Biochemist: What surface does the binder cover on this target, a peptidase S9 prolyl oligopeptidase catalytic domain-containing protein from Dreissena polymorpha?

Structural biologist: It covers the N-terminal strand and neighboring helices, a largely hydrophobic patch with charged edges. All structures and binding effects here are computed, not measured.

Biochemist: The target is MGIMGKDYGGFVILRATSADLNDVFTCGVAISPVVNFPLMNVVFNDKYLASEGYSILQEPPLFQHVANMKNHSVFLLHGMLDNRVHFQHTAQYIKALVAAGVAHRQQIYPDVRDLFDVRSKSHVVTSVEGFYTQCLGLDPNADPDVVLVEEEDD

The starting binder, an 87-residue minibinder and our first template, is RRLKIPPFDDDDDDDDDDDDDFPELNVARLSRDDDDDDNRVALALARAAFGDGVPPSPISVYVRKIGDQSQYRIKAAGIDIPIMVIR

Here is the predicted structure of the unmutated complex.
């Protein structure tokens, strides 16, 4: 199955994928992922790392298991002007993937802060759809399912 | 009936942030899985979010199903982590 996360959710999906010994999460998309917590501010780290303690700041977990990504397809997207999650997060993760010999896909937006702003959103969505279509073995000529969001009222 | 998701989350009375929500994706569907996978996915995501430590509060995982896509939200103590899963 495919999995996607943004910011801290990007860290979650990369960690879930690297821990996935049964190859359940075969296709992962990380959007502006948090990778190296010392690059984040103290308010962010206090919020998200309360359960981990602060040892994660000294030994980043994603780099410890990066070789496990060899059996997974990962797509990394990041804007280089991002001031919430600095591009260095994705750059350092790519460096670790390359050092471990892990093939991966990346889309970098040199002049973008937020990937979901009107200038980049359409390109991001199309690129992610193309990645999942290829990675999940979907039929690119089939009409996508039109999902009526049918919430049941009582 | 276990999953209850508001119809258009925020068109009328918006008191939450939509900046972290993912855009809906259009992908061709190959197969469908059952509800037991939802529990396994939720546990795997919660473990990835909080590690092996003891979280400061109970962890809740909410699932919104949209065709072959599922939006998971992992919540604990003021944390809200949206994750998209495509089956």
């Amino acid at each position: 199955m495919g999995i996607m996360g943004k910011d801290y959710g990007g860290f979650v999906i990369l960690r879930a994928t690297s821990a996935d010994l049964n190859d359940v999460f075969t296709c992962g998309v990380a959007i502006s992922p948090v990778v190296n917590f010392p690059l984040m501010n103290v308010v962010f780290n206090d919020k998200y790392l309360a359960s981990e303690g602060y040892s994660i700041l000294q030994e980043p977990p994603l780099f410890q298991h990066v070789a496990n990504m060899k059996n997974h397809s990962v797509f990394l997207l990041h804007g280089m002007l991002d001031n919430r999650v600095h591009f260095q997060h994705t750059a350092q993760y790519i460096k670790a993937l390359v050092a471990a010999g892990v093939a991966h896909r990346q889309q970098i937006y040199p002049d973008v802060r937020d990937l979901f702003d009107v200038r980049s959103k359409s390109h991001v969505v199309t690129s992610v759809e193309g990645f999942y279509t290829q990675c999940l073995g979907l039929d690119p000529n089939a009409d996508p399912d039109v999902v009526l969001v049918e919430e049941e009222d009582d | 009936r276990r999953l209850k998701i508001p119809p258009f989350d925020d068109d009328d009375d918006d008191d939450d942030d939509d900046d972290d929500d993912f855009p809906e994706l259009n992908v061709a569907r190959l197969s469908r899985d059952d509800d037991d996978d939802d529990n396994r996915v939720a546990l795997a995501l919660a473990r990835a979010a909080f590690g092996d430590g003891v979280p400061p509060s109970p962890i809740s995982v909410y699932v919104r199903k949209i065709g072959d896509q599922s939006q998971y939200r992992i919540k604990a103590a003021g944390i809200d982590i949206p994750i998209m899963v495509i089956r």

What comes of the substitutions R1→S and P7→D, in the binder's N-terminal loop?

Structural biologist: A predicted gain, making this the template. Neither position holds the target steadily before or after, but the binder resettles, bringing its I5 against the target's F116 and its F8 against G5. The benefit may be indirect.

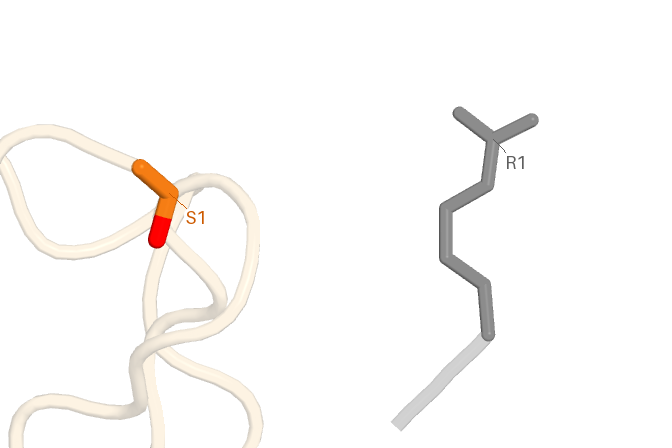
R1→S, with the old binder overlaid on the new pose and no target residue near enough to draw; close-ups show old side chains gray, new ones orange and target residues blue. The close-ups each come from a single predicted structure, whose polar contacts are dashed; a bond that most other predictions lack is treated as absent in the text.

Biochemist: What about I5→L and P23→V in loops, with I86→V in the last strand?

Structural biologist: That comes out ahead in the prediction and is carried forward. Leucine fits the same hydrophobic site as isoleucine, the target's M4, F116 and V125. V86 keeps the backbone hydrogen bond to target G2 and touches L136, but loses Y132. Position 23 stays clear, and the contacts leave the gain unexplained.

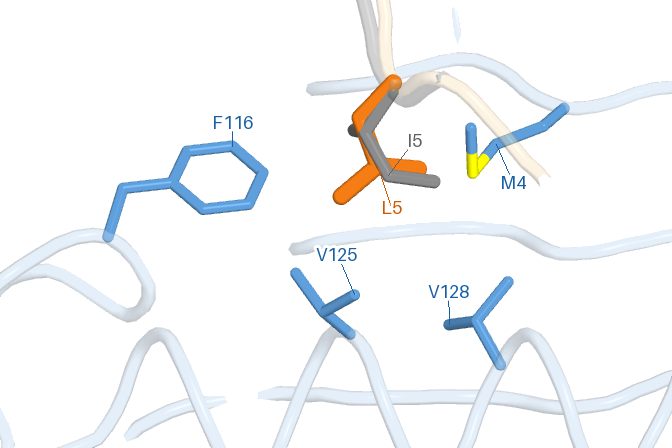
I5→L beside target M4, F116, V125 and V128.

Biochemist: And L30→I in a loop, with I79→L in the last strand?

Structural biologist: No real predicted change, so the template stays. Position 30 is off the interface, and either isomer at 79 rests against the target's K47 and Y48.

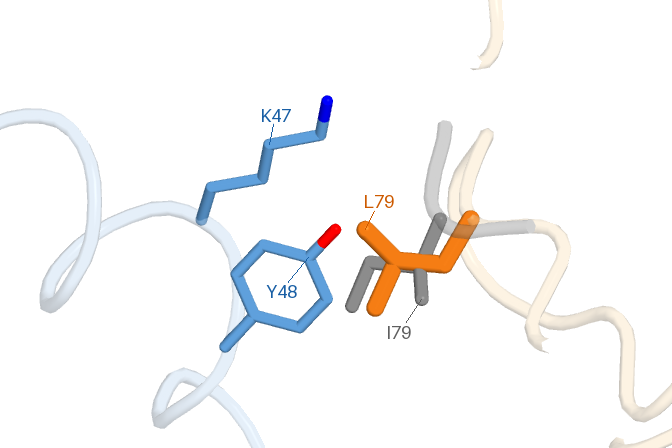
I79→L beside target K47 and Y48.

Biochemist: Suppose I79→L comes with L45→R, in the binder's helix?

Structural biologist: A large predicted loss. L45 only grazes the target's V12 and A16, yet the variant cannot be placed reliably. Since L79 is tolerated in the previous step, I suspect the arginine, a long, charged side chain facing nonpolar surface.

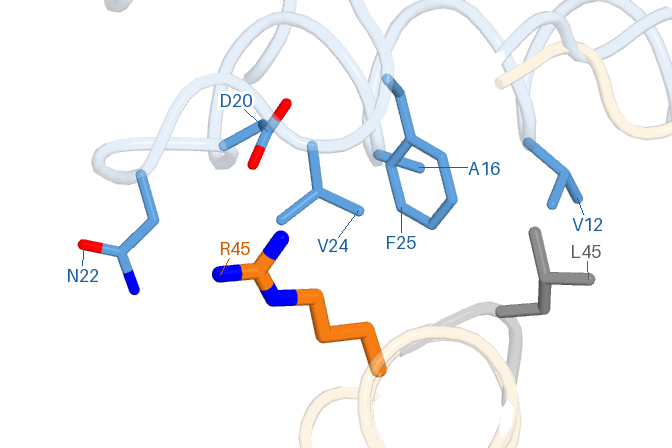
L45→R, overlaid on the earlier pose, near target V12, A16, N22, V24 and F25.

Biochemist: How do D37→E, P58→E and A76→H fare?

Structural biologist: They are superior by the score and enter the template. In the helix, D37 hardly reaches the target's M1, whereas the longer glutamate lies against it, which may help. H76 brushes target S51, position 58 stays clear, and binder F50 loses its backbone hydrogen bond to S51. No substitution can be credited alone.

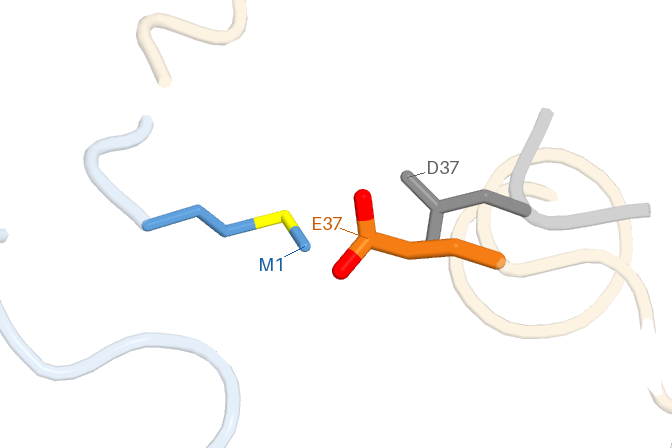
D37→E beside target M1.

Biochemist: Then R2→Y, E37→L and A48→R?

Structural biologist: The prediction is level, and they are not kept. Y2 retains the backbone bond to the target's E129 and adds hydrogen bonds to E129 and T133. L37 still meets target M1, while R48 keeps the backbone bond to R15 and lies against A16 and A19. Extra contacts need not bring a gain.

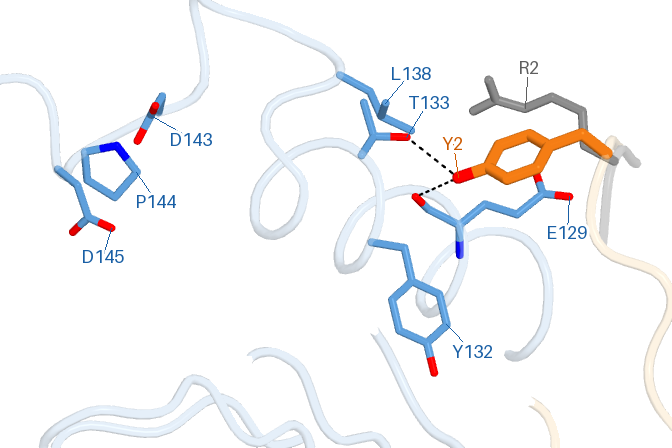
R2→Y near target E129, Y132 and T133.

Biochemist: What happens with F8→M, L45→R and V86→F?

Structural biologist: The binder is predicted to bind far more weakly. M8 loses the target's M4 and F116, and F86 loses Y132, L136 and the backbone bond to G2. R45 meets target N22, V24 and F25 as the binder moves, pulling its V41 off M1 and F25. Arginine at 45 is again suspect, though all three may contribute.

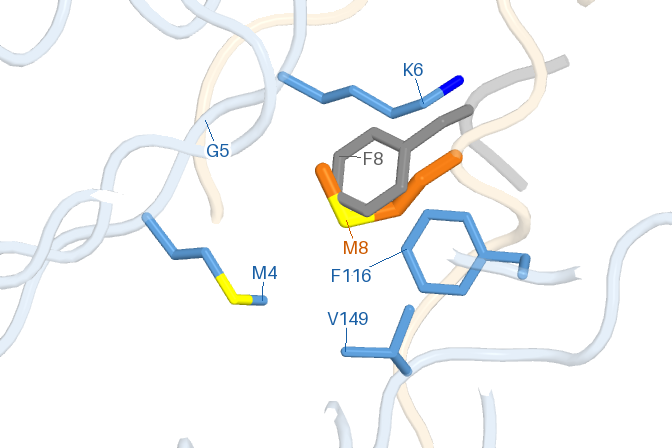
F8→M near target M4, G5, K6 and F116.

Biochemist: And the loop substitutions S1→R and G51→P?

Structural biologist: They come out behind in the prediction. In the template, S1 hydrogen-bonds to the target's E129 and, through its backbone, D145; arginine merely skims E129. P51 touches target R15 and E52 but loses glycine's backbone bond to E52, plausibly because proline lacks an amide hydrogen and restricts the loop.

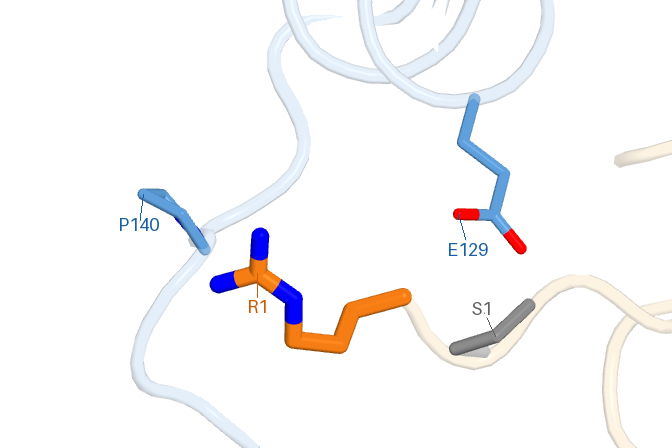
S1→R, with the old binder overlaid on the new pose, near target E129 and P140.

Biochemist: What of F8→W, E37→K and V86→R?

Structural biologist: A predicted tie, leaving the template alone. W8 keeps the target's G5, K6 and F116, though not M4. K37 meets target M1 despite the reversed charge. R86 preserves the bond to G2 and contact with Y132 and L136, presumably through its aliphatic stem.

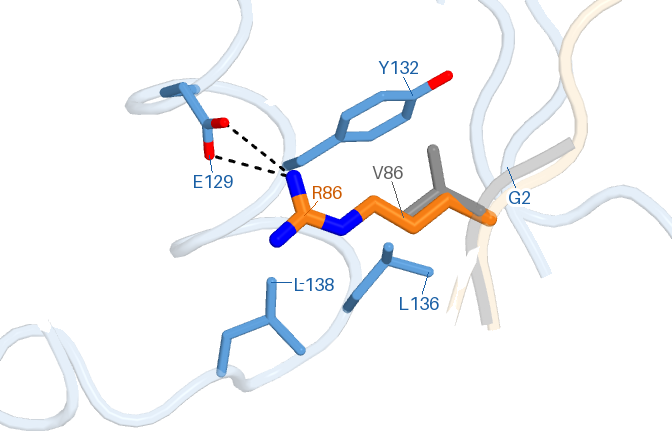
V86→R near target G2, Y132 and L136.

Biochemist: How about F50→S, I81→L and R87→I?

Structural biologist: Far inferior by the score. Positions 50 and 87 touch the target only lightly, before and after. On the last strand, L81 keeps target Y8 but trades V12 for Y48. The binder slips, its I83 leaving target G9 and its G51 losing the bond to E52. Leucine's different branching may unseat the strand, or removing the F50 ring may loosen the helix.

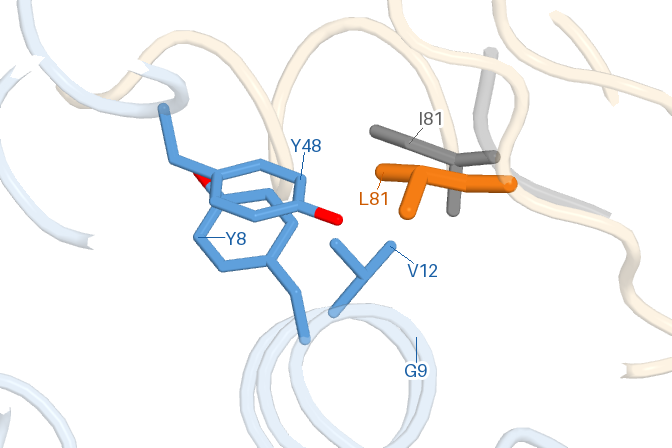
I81→L near target Y8, G9, V12 and Y48.

Biochemist: And I81→V with R32→P?

Structural biologist: Essentially no predicted difference, and neither is adopted. Loop position 32 stays off the target. V81 keeps target Y8 and loses V12, so that contact alone seems dispensable. Valine shares isoleucine's beta branching, which suits strands.

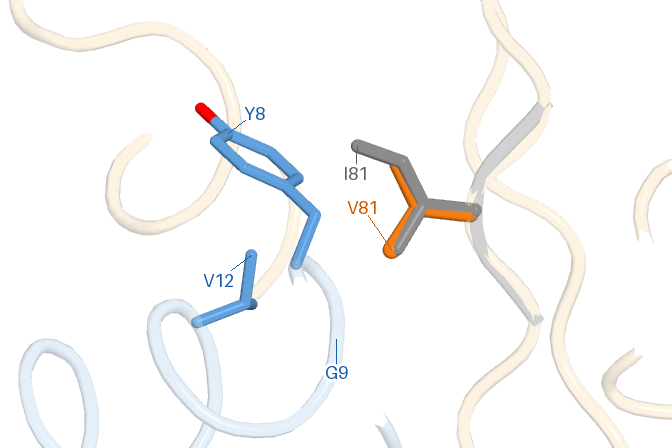
I81→V near target Y8, G9 and V12.

Biochemist: What do P6→A, D9→E and M84→R do?

Structural biologist: The score hardly moves, so the template stands. Position 6 stays clear, while E9 newly reaches the target's F116 and forms a salt bridge with K121, perhaps too exposed to add much. R84 keeps methionine's contact and backbone pairing with target M4.

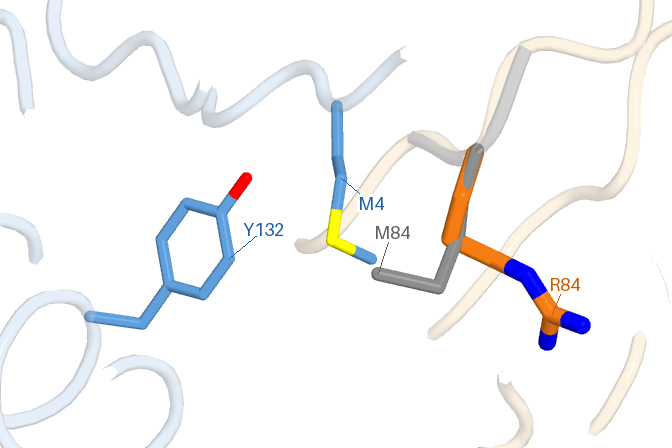
M84→R near target M4 and Y132.

Biochemist: Next, R2→I, A49→F and G53→H?

Structural biologist: A predicted loss. I2 gives up the backbone bond to the target's E129. F49 keeps alanine's bond to Y8 and contact with V12, adding its ring against Y8, and H53 bonds to the backbone of target E52. But the binder's A48, G51 and I81 lose contacts with R15, E52 and V12, respectively. The added bulk may crowd its neighbors.

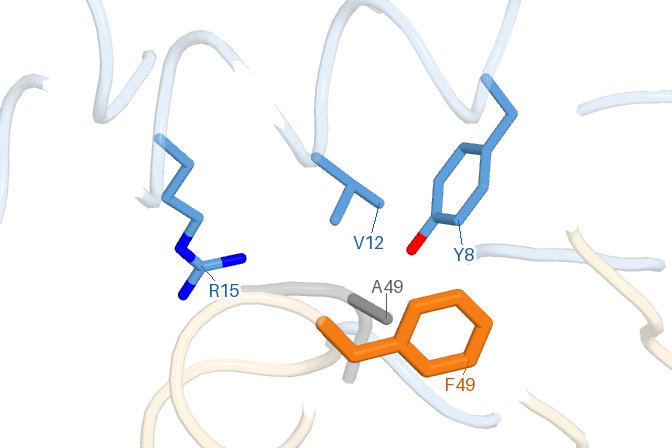
A49→F near target Y8, V12 and R15.

Biochemist: What follows from E37→Q, I81→L and I83→T?

Structural biologist: Weaker binding is predicted. Q37 still meets the target's M1, but L81 retains only Y8, and T83 abandons isoleucine's seat on G9, V12 and I13. The binder repositions, and its M84 no longer pairs with target M4. A smaller, polar residue probably suits that hydrophobic seat poorly, though L81 may share the blame.

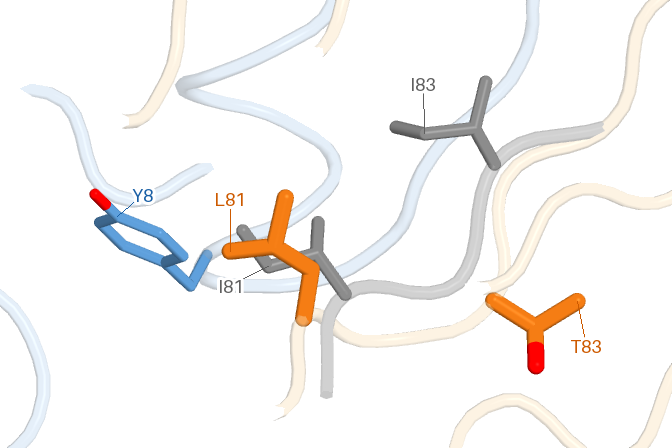
I83→T and I81→L, with the old binder overlaid on the new pose, near target Y8.

Biochemist: And D9→Y, R32→D and R87→Y, all in loops?

Structural biologist: They draw even in the prediction and are set aside. Y9 just reaches the target's F116, Y87 sits more fully against M1 than arginine does, and position 32 remains clear. These rings seem peripheral.

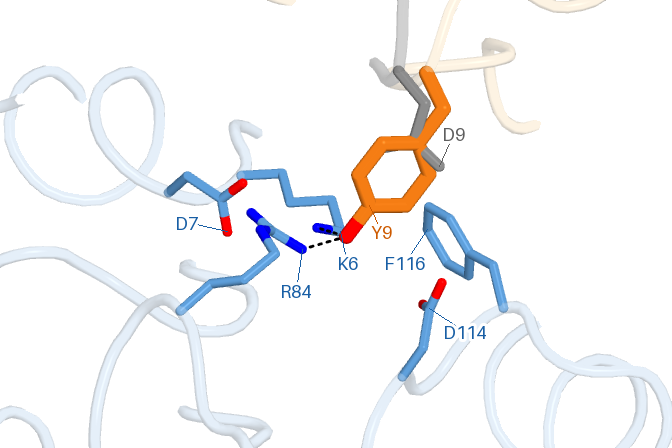
D9→Y near target K6, D114 and F116.

Biochemist: What about D7→V with E37→V?

Structural biologist: The predicted result is unchanged, as is the template. Position 7 still makes no lasting contact, and valine meets the target's M1 as glutamate does, suggesting that position 37 needs no charge.

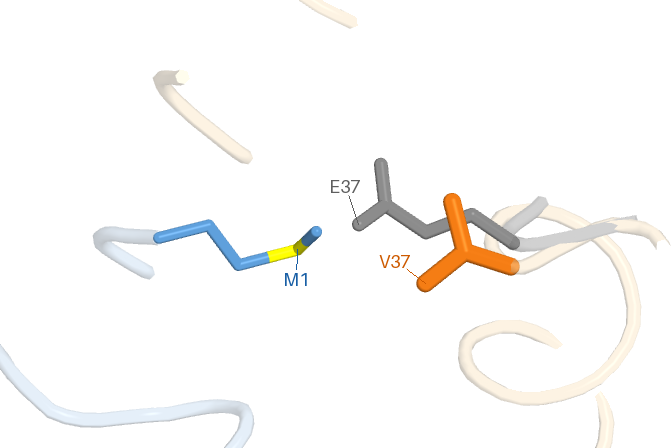
E37→V beside target M1.

Biochemist: And A48→L with V86→S?

Structural biologist: Neither a predicted gain nor a loss, so they are not retained. L48 keeps alanine's contacts with the target's R15 and A16. S86 loses target L136 but holds Y132 and the backbone bond to G2, which may matter more than the side chain.

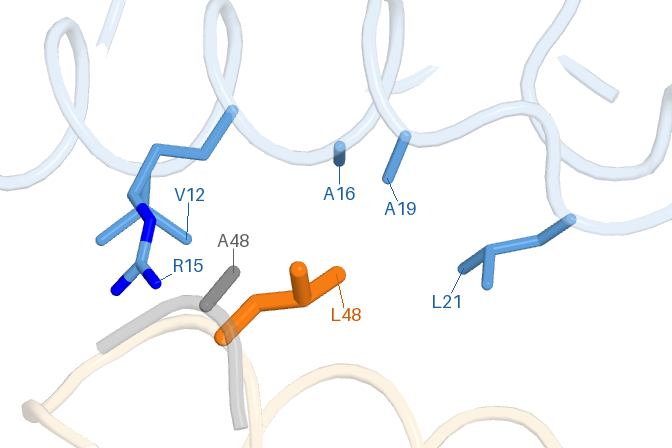
A48→L near target V12, R15, A16 and A19.

Biochemist: Which design is best overall?

Structural biologist: The template from the fifth step, far ahead of the start in the prediction, with a confidently modelled interface. It carries R1→S, I5→L, P7→D, P23→V, D37→E, P58→E, A76→H and I86→V.

Its sequence is SRLKLPDFDDDDDDDDDDDDDFVELNVARLSRDDDDEDNRVALALARAAFGDGVPPSEISVYVRKIGDQSQYRIKHAGIDIPIMVVR

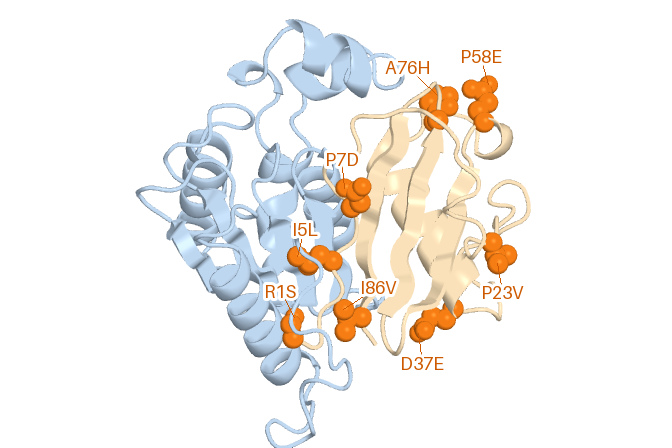
The final complex, target pale blue and binder pale orange, with side chains that differ from the start as orange spheres.

Biochemist: So what does this target want from a binder?

Structural biologist: The predictions favor a strand pairing through binder positions 84 and 86 with the target's M4 and G2, where arginine is tolerated at either position. Before them belong hydrophobic residues: isoleucine or leucine at 79, isoleucine or valine at 81, and isoleucine at 83, covering the target's Y48, Y8, V12 and I13.

In the binder's N-terminal loop, they favor serine at 1 by the target's E129, with leucine at 5 and an aromatic at 8 against F116. Along the helix, V41 and A44 cover target F25, A49 meets V12, and the following G51 bonds to E52. Positions 37 and 48 accept varied side chains.

Above all, the predictions argue against arginine at 45. They also caution against leucine at 81, threonine at 83, proline at 51 and phenylalanine at 49 or 86, although each appears only alongside other substitutions.